The starting design was a 126-residue nanobody directed against an NADP-dependent 3-hydroxy acid dehydrogenase from Actinomycetes. All structures and binding outcomes here came from computational prediction, and none was measured in an experiment.

Target sequence: MTDGWVVVTGASSGIGQAVAKRFLDNGHRVALLARRAERFAGLANDFGTDRVRTLAVDVRDRSAVESAFDALDEIGVLVNNAGLSLGLGPLDEGDPDAWRTMLDTNVAGLLTCTHAVLPRMRKAEAGHVINIGSLAAEYAFYGGNVYAATKAFVHHLSANLRADIQGSGIRVTCVAPGMVRSEFALVRFGGDQDKADALYKGINPLTPGDVADAVLWAYGTPAHVNVNYVELMSVDQPFGLALSRGTQERNTQ

Starting binder: QVQLQESGGGLVQAGGSLRLSCAASERFSGRIVVGWFRQGPGKEREFAAAIYWISGITYYADSVKGRFTISRDNDKNTVYLQMNSLKPDDTAVYYCAAARDRPDKSPDDPNNYDYWGQGTQVTVSS

This is the structural model for those sequences.
């Protein structure tokens, strides 16, 4: 009594690894897509190579994605987690190469993976596409520009895909986190834990595990229940945009 | 290929309690529902309780709601039915059953279940 593979894109990220572990802990087989596969040896050792499959694949490479998915006998879940945020400044100071990279990964890569699994899920009359969104899709902020637009694409596609698959038994969920603690902060500061901790001073951000728990909850609902959208934030993160009154100042960061 | 084995049945006085167990021969994987059904003397098999394996969401027949609790232990791959405040009308053979969770299949219909245990007798004396 086994389901098909759970495919996780961007599986080397904190969220991707946490999601993979949650599915493994619940008895699933997980296929881990990332550009470099060596970071997953620990999971394969812990859970066995019959349950953990590592695929060194860039989601921007359509033919590689299609070949990797063809190697899987059954796909029950696709978690579209691959994505990146490049640039912090206003649009007019942005790097067009960085914009292209975000579009190719966050948008085109997600479409490639989704398009590759949908015919198989239709044939099975079952499946679940889970898209990792972001608060950036719903709330405008300084410097968000192209990154935020790619996440808005993901949010709307998730909703609109429901219409395309009506009656198929396929589910679609968008999980949209706020600020998530990132191991990349430690790498950015060269392993200096004090500087990485200063980034989060005064707040307790979400962990990758908090996001993964939301994914598993949405997945675990009865098969006739579609969780359309889950937004989650740290209680320390203000809901919505902050406004200054009186001596208003433009946010330059 | 999944084999289910019930245990924990027996004789109990009205108002008493029993806990039934259902062990599976291999790990449940993915989207499954596990149910308890019962069949009293001269009666058709009827739904008692069900649990969705991954979420832990539960359903109960009206006749047992508030008195029976279904639960699971993922590590032991086991489902339990805690039965409190037992009545003589609860006397039945209790069956564990398992199925894949499908959107067109209700957990309270025994025809939707693919695997069945052998059953365990529960007798409630007055």
């Amino acid at each position: 009594m086994t389901d098909g593979w759970v495919v996780v894109t961007g599986a080397s990220s904190g969220i991707g690894q946490a999601v993979a572990k949650r599915f493994l802990d619940n008895g699933h087989r997980v296929a881990l897509l990332a550009r470099r596969a060596e970071r997953f040896a620990g999971l394969a050792n812990d859970f066995g190579t019959d349950r953990v499959r590592t695929l060194a694949v860039d989601v921007r490479d359509r033919s590689a994605v299609e070949s990797a998915f063809d190697a899987l006998d059954e796909i029950g879940v696709l978690v579209n987690n691959a994505g990146l945020s490049l640039g912090l400044g206003p649009l007019d100071e942005g790097d067009p190469d960085a914009w292209r990279t975000m579009l190719d990964t966050n948008v085109a890569g997600l479409l490639t993976c989704t398009h590759a699994v949908l015919p198989r899920m239709r044939k099975a009359e079952a499946g679940h596409v889970i898209n990792i969104g972001s608060l950036a899709a719903e709330y405008a902020f300084y410097g968000g520009n192209v990154y935020a637009a790619t996440k808005a694409f993901v949010h709307h596609l998730s909703a609109n895909l429901r219409a395309d698959i009506q009656g198929s038994g396929i589910r679609v969920t968008c999980v949209a986190p706020g600020m998530v603690r990132s191991e990349f902060a430690l790498v950015r500061f060269g392993g200096d834990q004090d500087k990485a901790d200063a980034l989060y001073k005064g707040i307790n951000p979400l962990t990758p595990g908090d996001v993964a728990d939301a994914v598993l909850w949405a997945y675990g609902t009865p098969a006739h229940v579609n969780v359309n959208y889950v937004e989650l934030m740290s209680v320390d993160q203000p809901f919505g945009l902050a406004l200054s009154r009186g001596t208003q100042e433009r946010n330059t960061q | 290929q999944v084999q289910l084995q019930e245990s924990g049945g027996g004789l109990v006085q009205a108002g008493g309690s029993l806990r039934l167990s259902c062990a599976a021969s291999e790990r449940f994987s993915g989207r499954i529902v596990v149910g308890w059904f019962r069949q009293g003397p001269g009666k058709e098999r009827e739904f008692a309780a069900a649990i969705y394996w991954i979420s832990g969401i539960t359903y109960y027949a009206d006749s047992v709601k508030g008195r029976f609790t279904i639960s699971r232990d993922n590590d032991k791959n086991t489902v339990y039915l805690q039965m409190n405040s037992l009545k003589p009308d609860d006397t039945a053979v209790y069956y564990c059953a398992a199925a894949r969770d499908r959107p067109d299949k209700s957990p309270d219909d025994p025809n939707n279940y693919d695997y069945w245990g052998q059953g365990t007798q529960v007798t409630v004396s007055s």

Residues are numbered sequentially along each chain, not by an antibody scheme. The binder sat across the target's N-terminus and a stretch from Tyr219 to His224, where a helix runs out into a loop. In CDR1, Arg31 bridged these two regions, while Ile32 lay against target Met1. The CDR2 residues Tyr52, Ile54, Ser55 and Ile57 lined the target between Tyr219 and Pro222. In CDR3, Arg100 formed a salt bridge with target Asp3, and Asp101 and Pro103 lay along the target's loop from Pro222 to His224.

Each mutant was made from, and compared with, the best design up to that point, called the reference.

## Mutant 1: Pro103→Ala

Once Pro103→Ala was adopted, the binder was predicted to hold the target more tightly. Proline in this CDR3 position had rested against target Ala223 and His224, and alanine kept the same partners, so the contacts alone did not explain the gain. A smaller side chain may have let the loop settle more comfortably. This mutant became the reference.

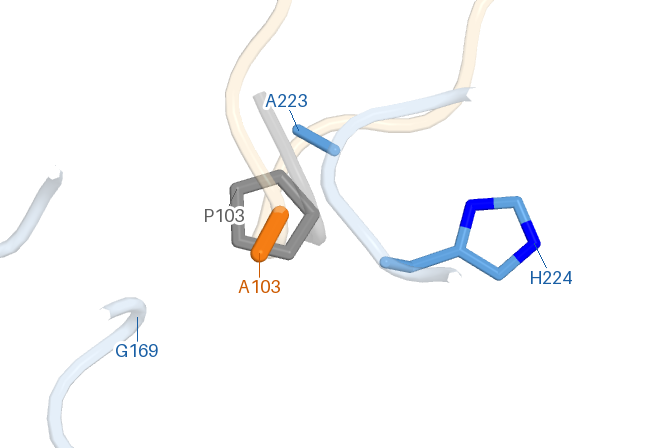
Pro103→Ala beside target Ala223 and His224, with the old side chain in gray, the new one in orange and target residues in blue. Here and below, any dashes link polar atoms that lie close in one sampled model; the text goes by what most predictions agree on, which may be fewer bonds.

## Mutant 2: Arg31→Asn

With Arg31→Asn, predicted affinity fell sharply. The arginine had lain against target Tyr219 and hydrogen-bonded to the backbone of Tyr219 and Thr221, while its own backbone bonded to target Asp3. Asparagine kept these interactions, added contact with target Gly220 and removed a positive charge from beside target Arg171.

On contacts alone, this looked harmless. Arginine's long reach and flat guanidinium group may have fitted the end of the helix in a way that a short amide could not.

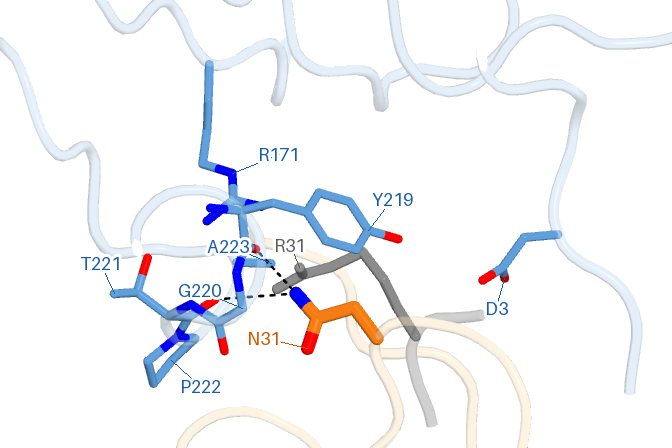
Arg31→Asn near target Asp3, Arg171, Tyr219 and Thr221.

## Mutant 3: Arg31→Gly

When Arg31→Gly was made, predicted binding went down steeply. Without a side chain, the position kept only its backbone bond to target Asp3, and binder Asp101 also lost contact with target Pro222. Binder Ser29, Gly30 and Arg100 found new polar partners, but these apparently could not replace the hold on target Tyr219 and Thr221.

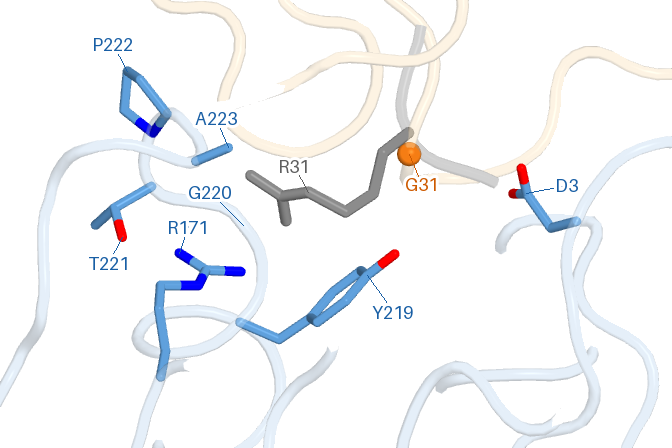
Arg31→Gly with target Asp3 and the stretch from Tyr219 to Ala223.

## Mutant 4: Asp101→Glu

Swapped into the reference, Asp101→Glu severely impaired predicted binding. Aspartate had rested against target Pro222 and Ala223 and hydrogen-bonded to the Ala223 backbone. Glutamate kept the interactions with Ala223 but lost Pro222, and a new salt bridge from binder Arg100 to target Glu74 did not compensate. Since the charge was unchanged, the extra methylene probably spoiled a close fit.

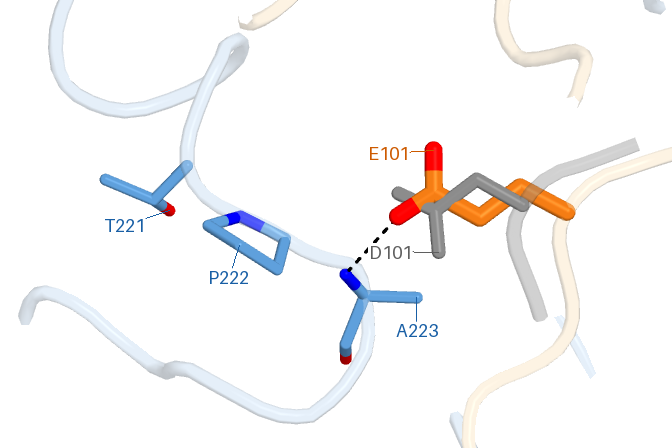
Asp101→Glu beside target Thr221, Pro222 and Ala223.

## Mutant 5: Arg100→Leu

Arg100→Leu made predicted binding weaker. The arginine had formed a salt bridge with target Asp3, whereas leucine offered only nonpolar contact with target Met1. That contact seemed a poor exchange for a charge pair.

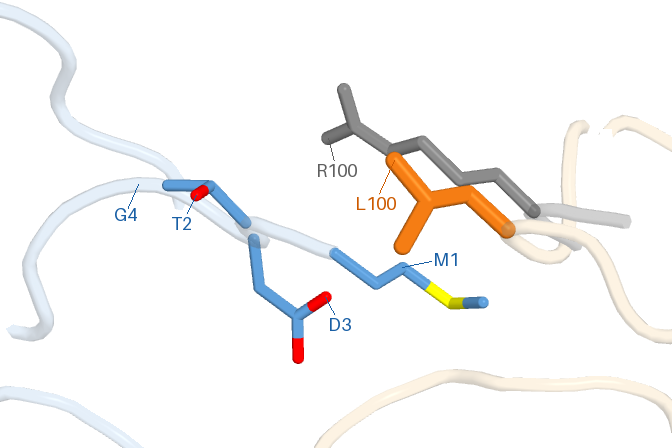
Arg100→Leu at the target's N-terminus, Met1 to Gly4.

## Mutant 6: Asp114→Glu

The Asp114→Glu mutant was predicted to bind about as well as the reference. Neither acid made lasting contact with the target from this CDR3 position, which probably explains why the extra length was tolerated. Binder Val2 and Ala98 gained contact with target Met1, to no clear benefit, and the mutation was not kept.

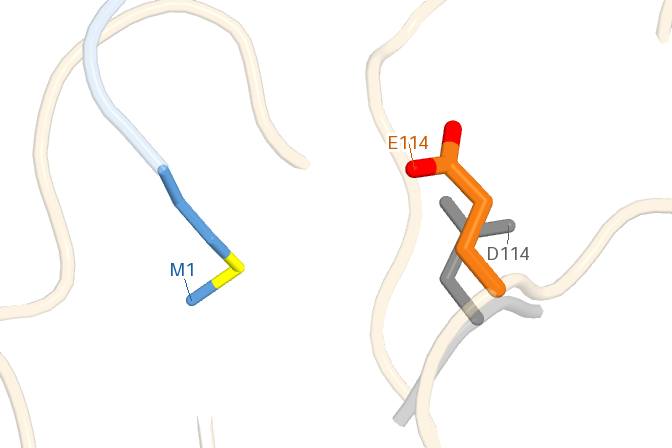
Asp114→Glu shown with target Met1.

## Mutant 7: Ala99→Gly

With Ala99→Gly in place, the binder was expected to bind much as before. The CDR3 alanine had only grazed target Met1, and glycine made no persistent contact. The methyl group seemed to contribute little, and the reference stayed as it was.

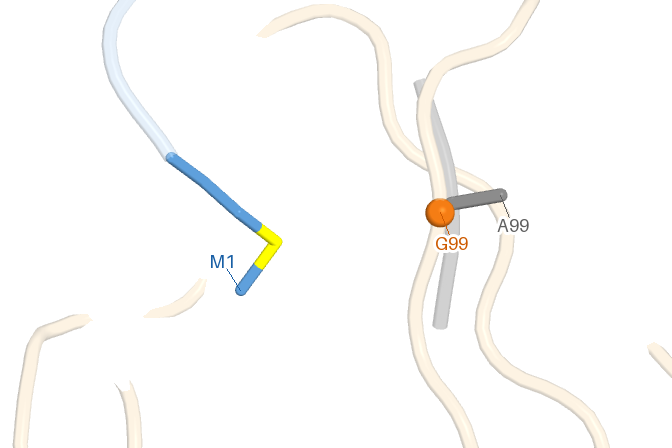
Ala99→Gly near target Met1.

## Mutant 8: Gly30→Asn

The binder was next modified by Gly30→Asn, and its predicted affinity fell. Glycine in CDR1 had only brushed target Asp3, Asn26 and His28. Asparagine hydrogen-bonded to each of them and lay against His28, but the salt bridge between binder Arg100 and target Asp3 disappeared. The new bonds may have come at the price of a more valuable interaction, which is why a mutation's neighbours also need inspecting.

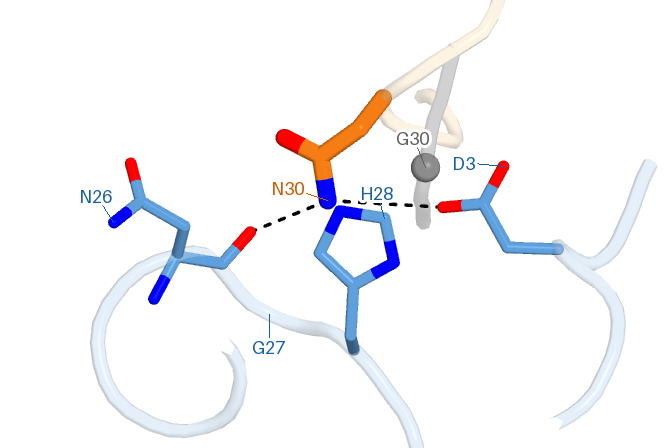
Gly30→Asn among target Asp3, Asn26, Gly27 and His28.

## Mutant 9: Ile32→Phe

On making Ile32→Phe, predicted binding went down. Isoleucine had given target Met1 a nonpolar partner in CDR1. Phenylalanine did not maintain that contact, and binder Ile57 also came away from target Pro222. The rigid ring probably fitted poorly where the branched chain had been, shifting the binder on the target.

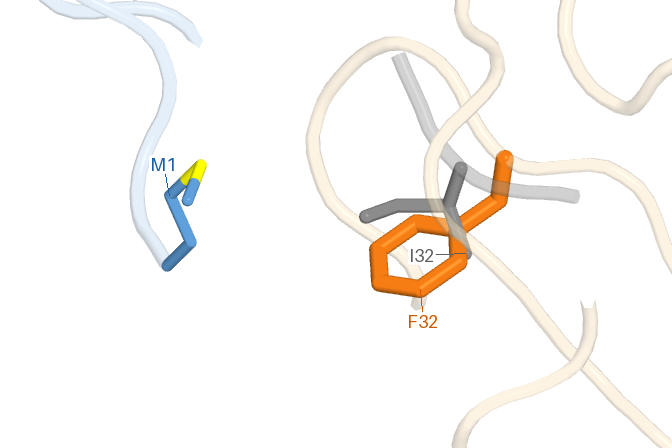
Ile32→Phe near target Met1.

## Mutant 10: Arg102→Thr

Introduced into the reference, Arg102→Thr impaired predicted binding. In the reference, this CDR3 arginine reached out to hydrogen-bond with the backbone of target Ala124. Threonine merely skimmed target Ala223, and was presumably too short to make the same bond.

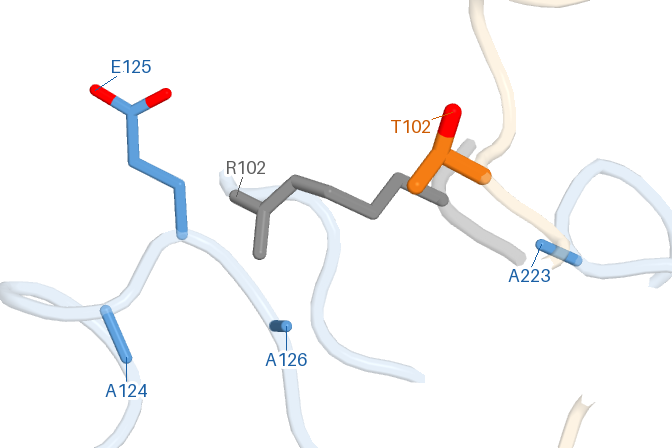
Arg102→Thr with target Ala124, Glu125, Ala126 and Ala223.

## Mutant 11: Ser29→Thr

Ser29→Thr made no clear difference to predicted binding. In the reference, this CDR1 serine had only fleeting contact with target Thr2, Asp3 and Gly27. Threonine settled against Gly27, but that small contact apparently added little, and serine was retained.

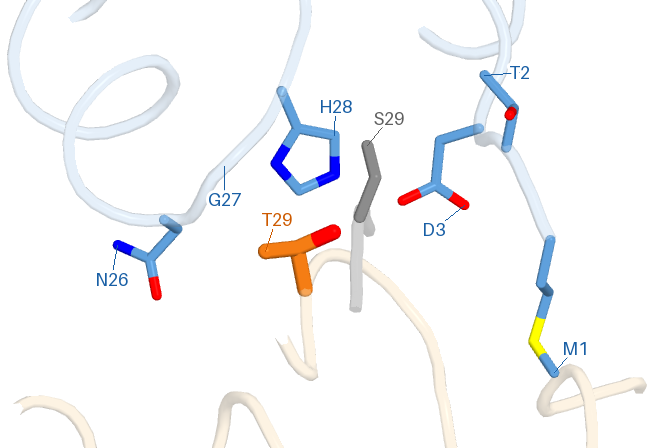
Ser29→Thr near target Thr2, Asp3 and Gly27.

## Mutant 12: Ser29→Glu

The Ser29→Glu mutant was also predicted to bind about equally well. Glutamate, like threonine, rested against target Gly27, and its charge formed no salt bridge. Tolerance of both a branched and a charged side chain suggested a permissive position at the rim of the interface. The reference was unchanged.

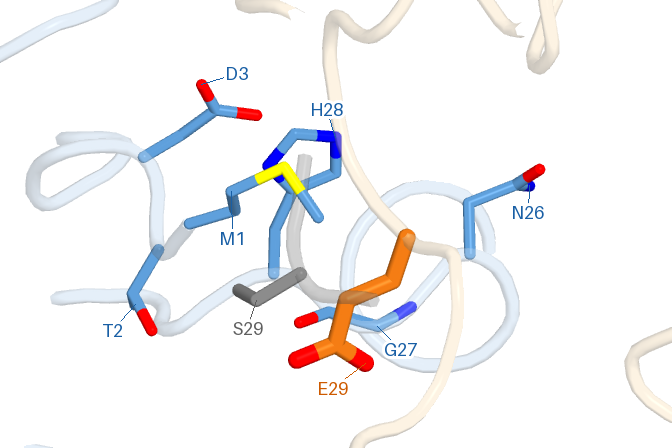
Ser29→Glu near target Asp3, Gly27 and His28.

## Mutant 13: Arg31→Tyr

Once Arg31→Tyr was introduced, the binder was predicted to bind far more loosely. It could not be placed reliably on the target, so no new contacts could be read. Tyrosine is large, but it lacks arginine's flexibility and array of hydrogen-bond donors. Taken with asparagine and glycine, it suggested that the site at target Tyr219 and Thr221 needed arginine's particular shape and chemistry.

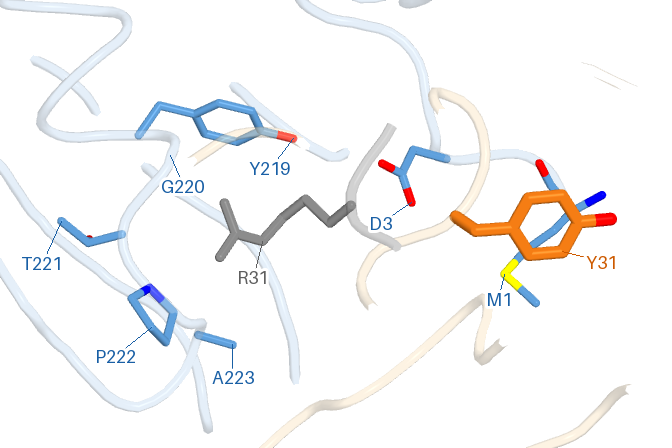
Arg31→Tyr, with the mutant laid onto the earlier design's pose, near target Asp3, Tyr219 and Thr221.

## Mutant 14: Ile57→Trp

With Ile57→Trp, predicted affinity rose. Isoleucine in CDR2 had touched target Pro222, and tryptophan spread over both Thr221 and Pro222. Aromatic rings stack well against proline, and the broad indole probably buried more of this loop. The mutant, which also carried Ala103, became the reference.

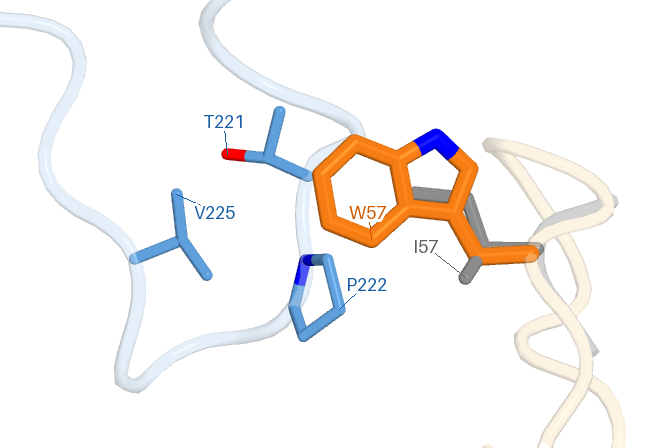
Ile57→Trp beside target Thr221, Pro222 and Val225.

## Mutant 15: Ala103→Val

When Ala103→Val was made, predicted binding went down. Valine met target Ala223 and His224 just as alanine had, and binder Asp104 even moved away from the like charge of target Glu125, so the contacts gave no reason for the loss. Alanine had now outperformed both proline and valine, which suggested room for little more than a methyl group.

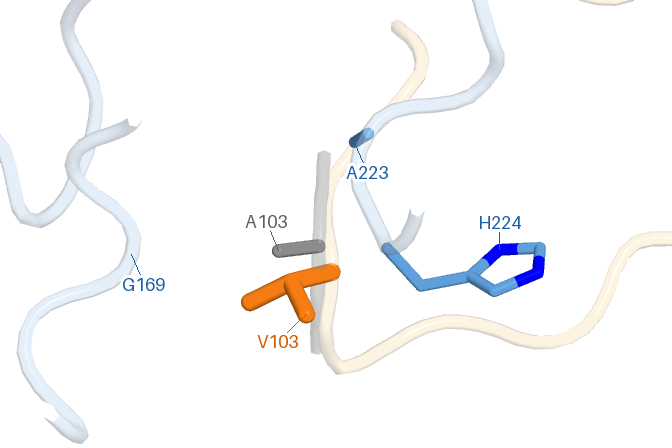
Ala103→Val beside target Gly169, Ala223 and His224.

## Mutant 16: Ser55→Leu

Placed in the reference, Ser55→Leu boosted predicted binding. By this stage the CDR2 serine was making only glancing contact with target Gly220 and Thr221. Leucine lay against both and extended to target Trp217. Glycine leaves the helix surface open, and a larger nonpolar side chain probably covered that space while meeting the aromatic ring. This mutant became the reference, with Trp57 and Ala103 carried forward.

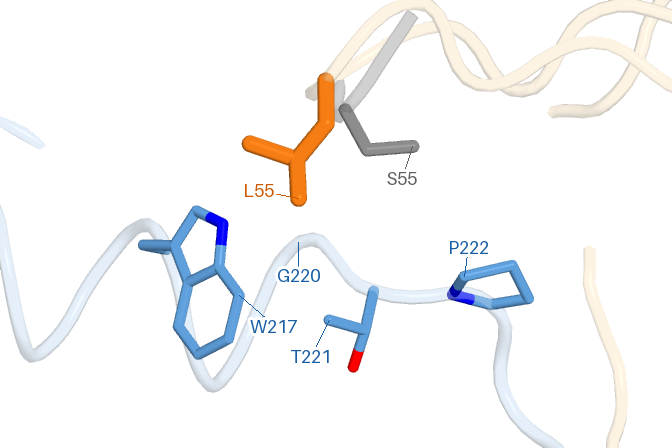
Ser55→Leu near target Trp217, Gly220 and Thr221.

## Mutant 17: Arg100→Met

Arg100→Met made predicted binding weaker. Arginine had lain along target Met1 and Asp3, hydrogen-bonded to the Thr2 backbone and paired with the charge of Asp3. Methionine kept only the contact with Met1. It is long and flexible but fell short as leucine had, which pointed to the charged guanidinium group as the important feature.

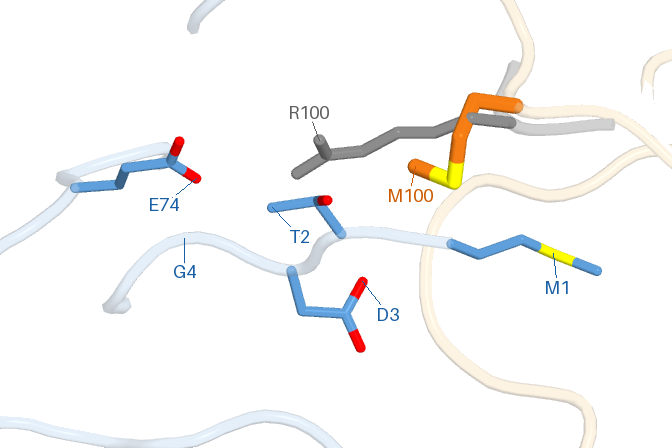
Arg100→Met with target Met1, Thr2, Asp3 and Glu74.

## The final design

The best design overall was mutant 16, carrying Ser55→Leu + Ile57→Trp + Pro103→Ala. It was predicted to bind far better than the starting design, and its interface was modelled with confidence.

Final binder: QVQLQESGGGLVQAGGSLRLSCAASERFSGRIVVGWFRQGPGKEREFAAAIYWILGWTYYADSVKGRFTISRDNDKNTVYLQMNSLKPDDTAVYYCAAARDRADKSPDDPNNYDYWGQGTQVTVSS

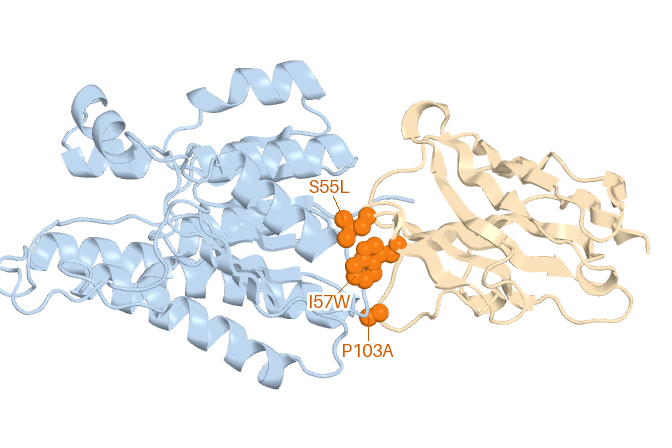
The whole final complex, with the target in pale blue, the binder in pale orange and the side chains changed by Ser55→Leu + Ile57→Trp + Pro103→Ala as orange spheres.

## What this target wanted from a binder

The predictions favored a set of closely fitted polar side chains. Binder Arg31 bonded to the target backbone at Tyr219 and Thr221, and it far outperformed every replacement despite the nearby positive charge of target Arg171. Binder Asp101 suited target Pro222 and Ala223 much better than the longer glutamate. Arginine was also preferred at binder position 100, to pair with target Asp3, and at 102, to reach the backbone of target Ala124.

Around these, the predictions favored nonpolar side chains sized to the local surface. CDR2 had room for more bulk, with Leu55 reaching target Trp217 and Trp57 covering target Thr221 and Pro222. Elsewhere smaller was preferred: alanine at binder position 103, glycine over asparagine at 30, and isoleucine over phenylalanine at 32, against target Met1. Binder positions 29, 99 and 114 were indifferent to the mutations tried.

The changes to avoid, by these predictions, were replacing the interface arginines, lengthening Asp101, adding bulk at 32 or 103, and gaining hydrogen bonds at the expense of the salt bridge to target Asp3.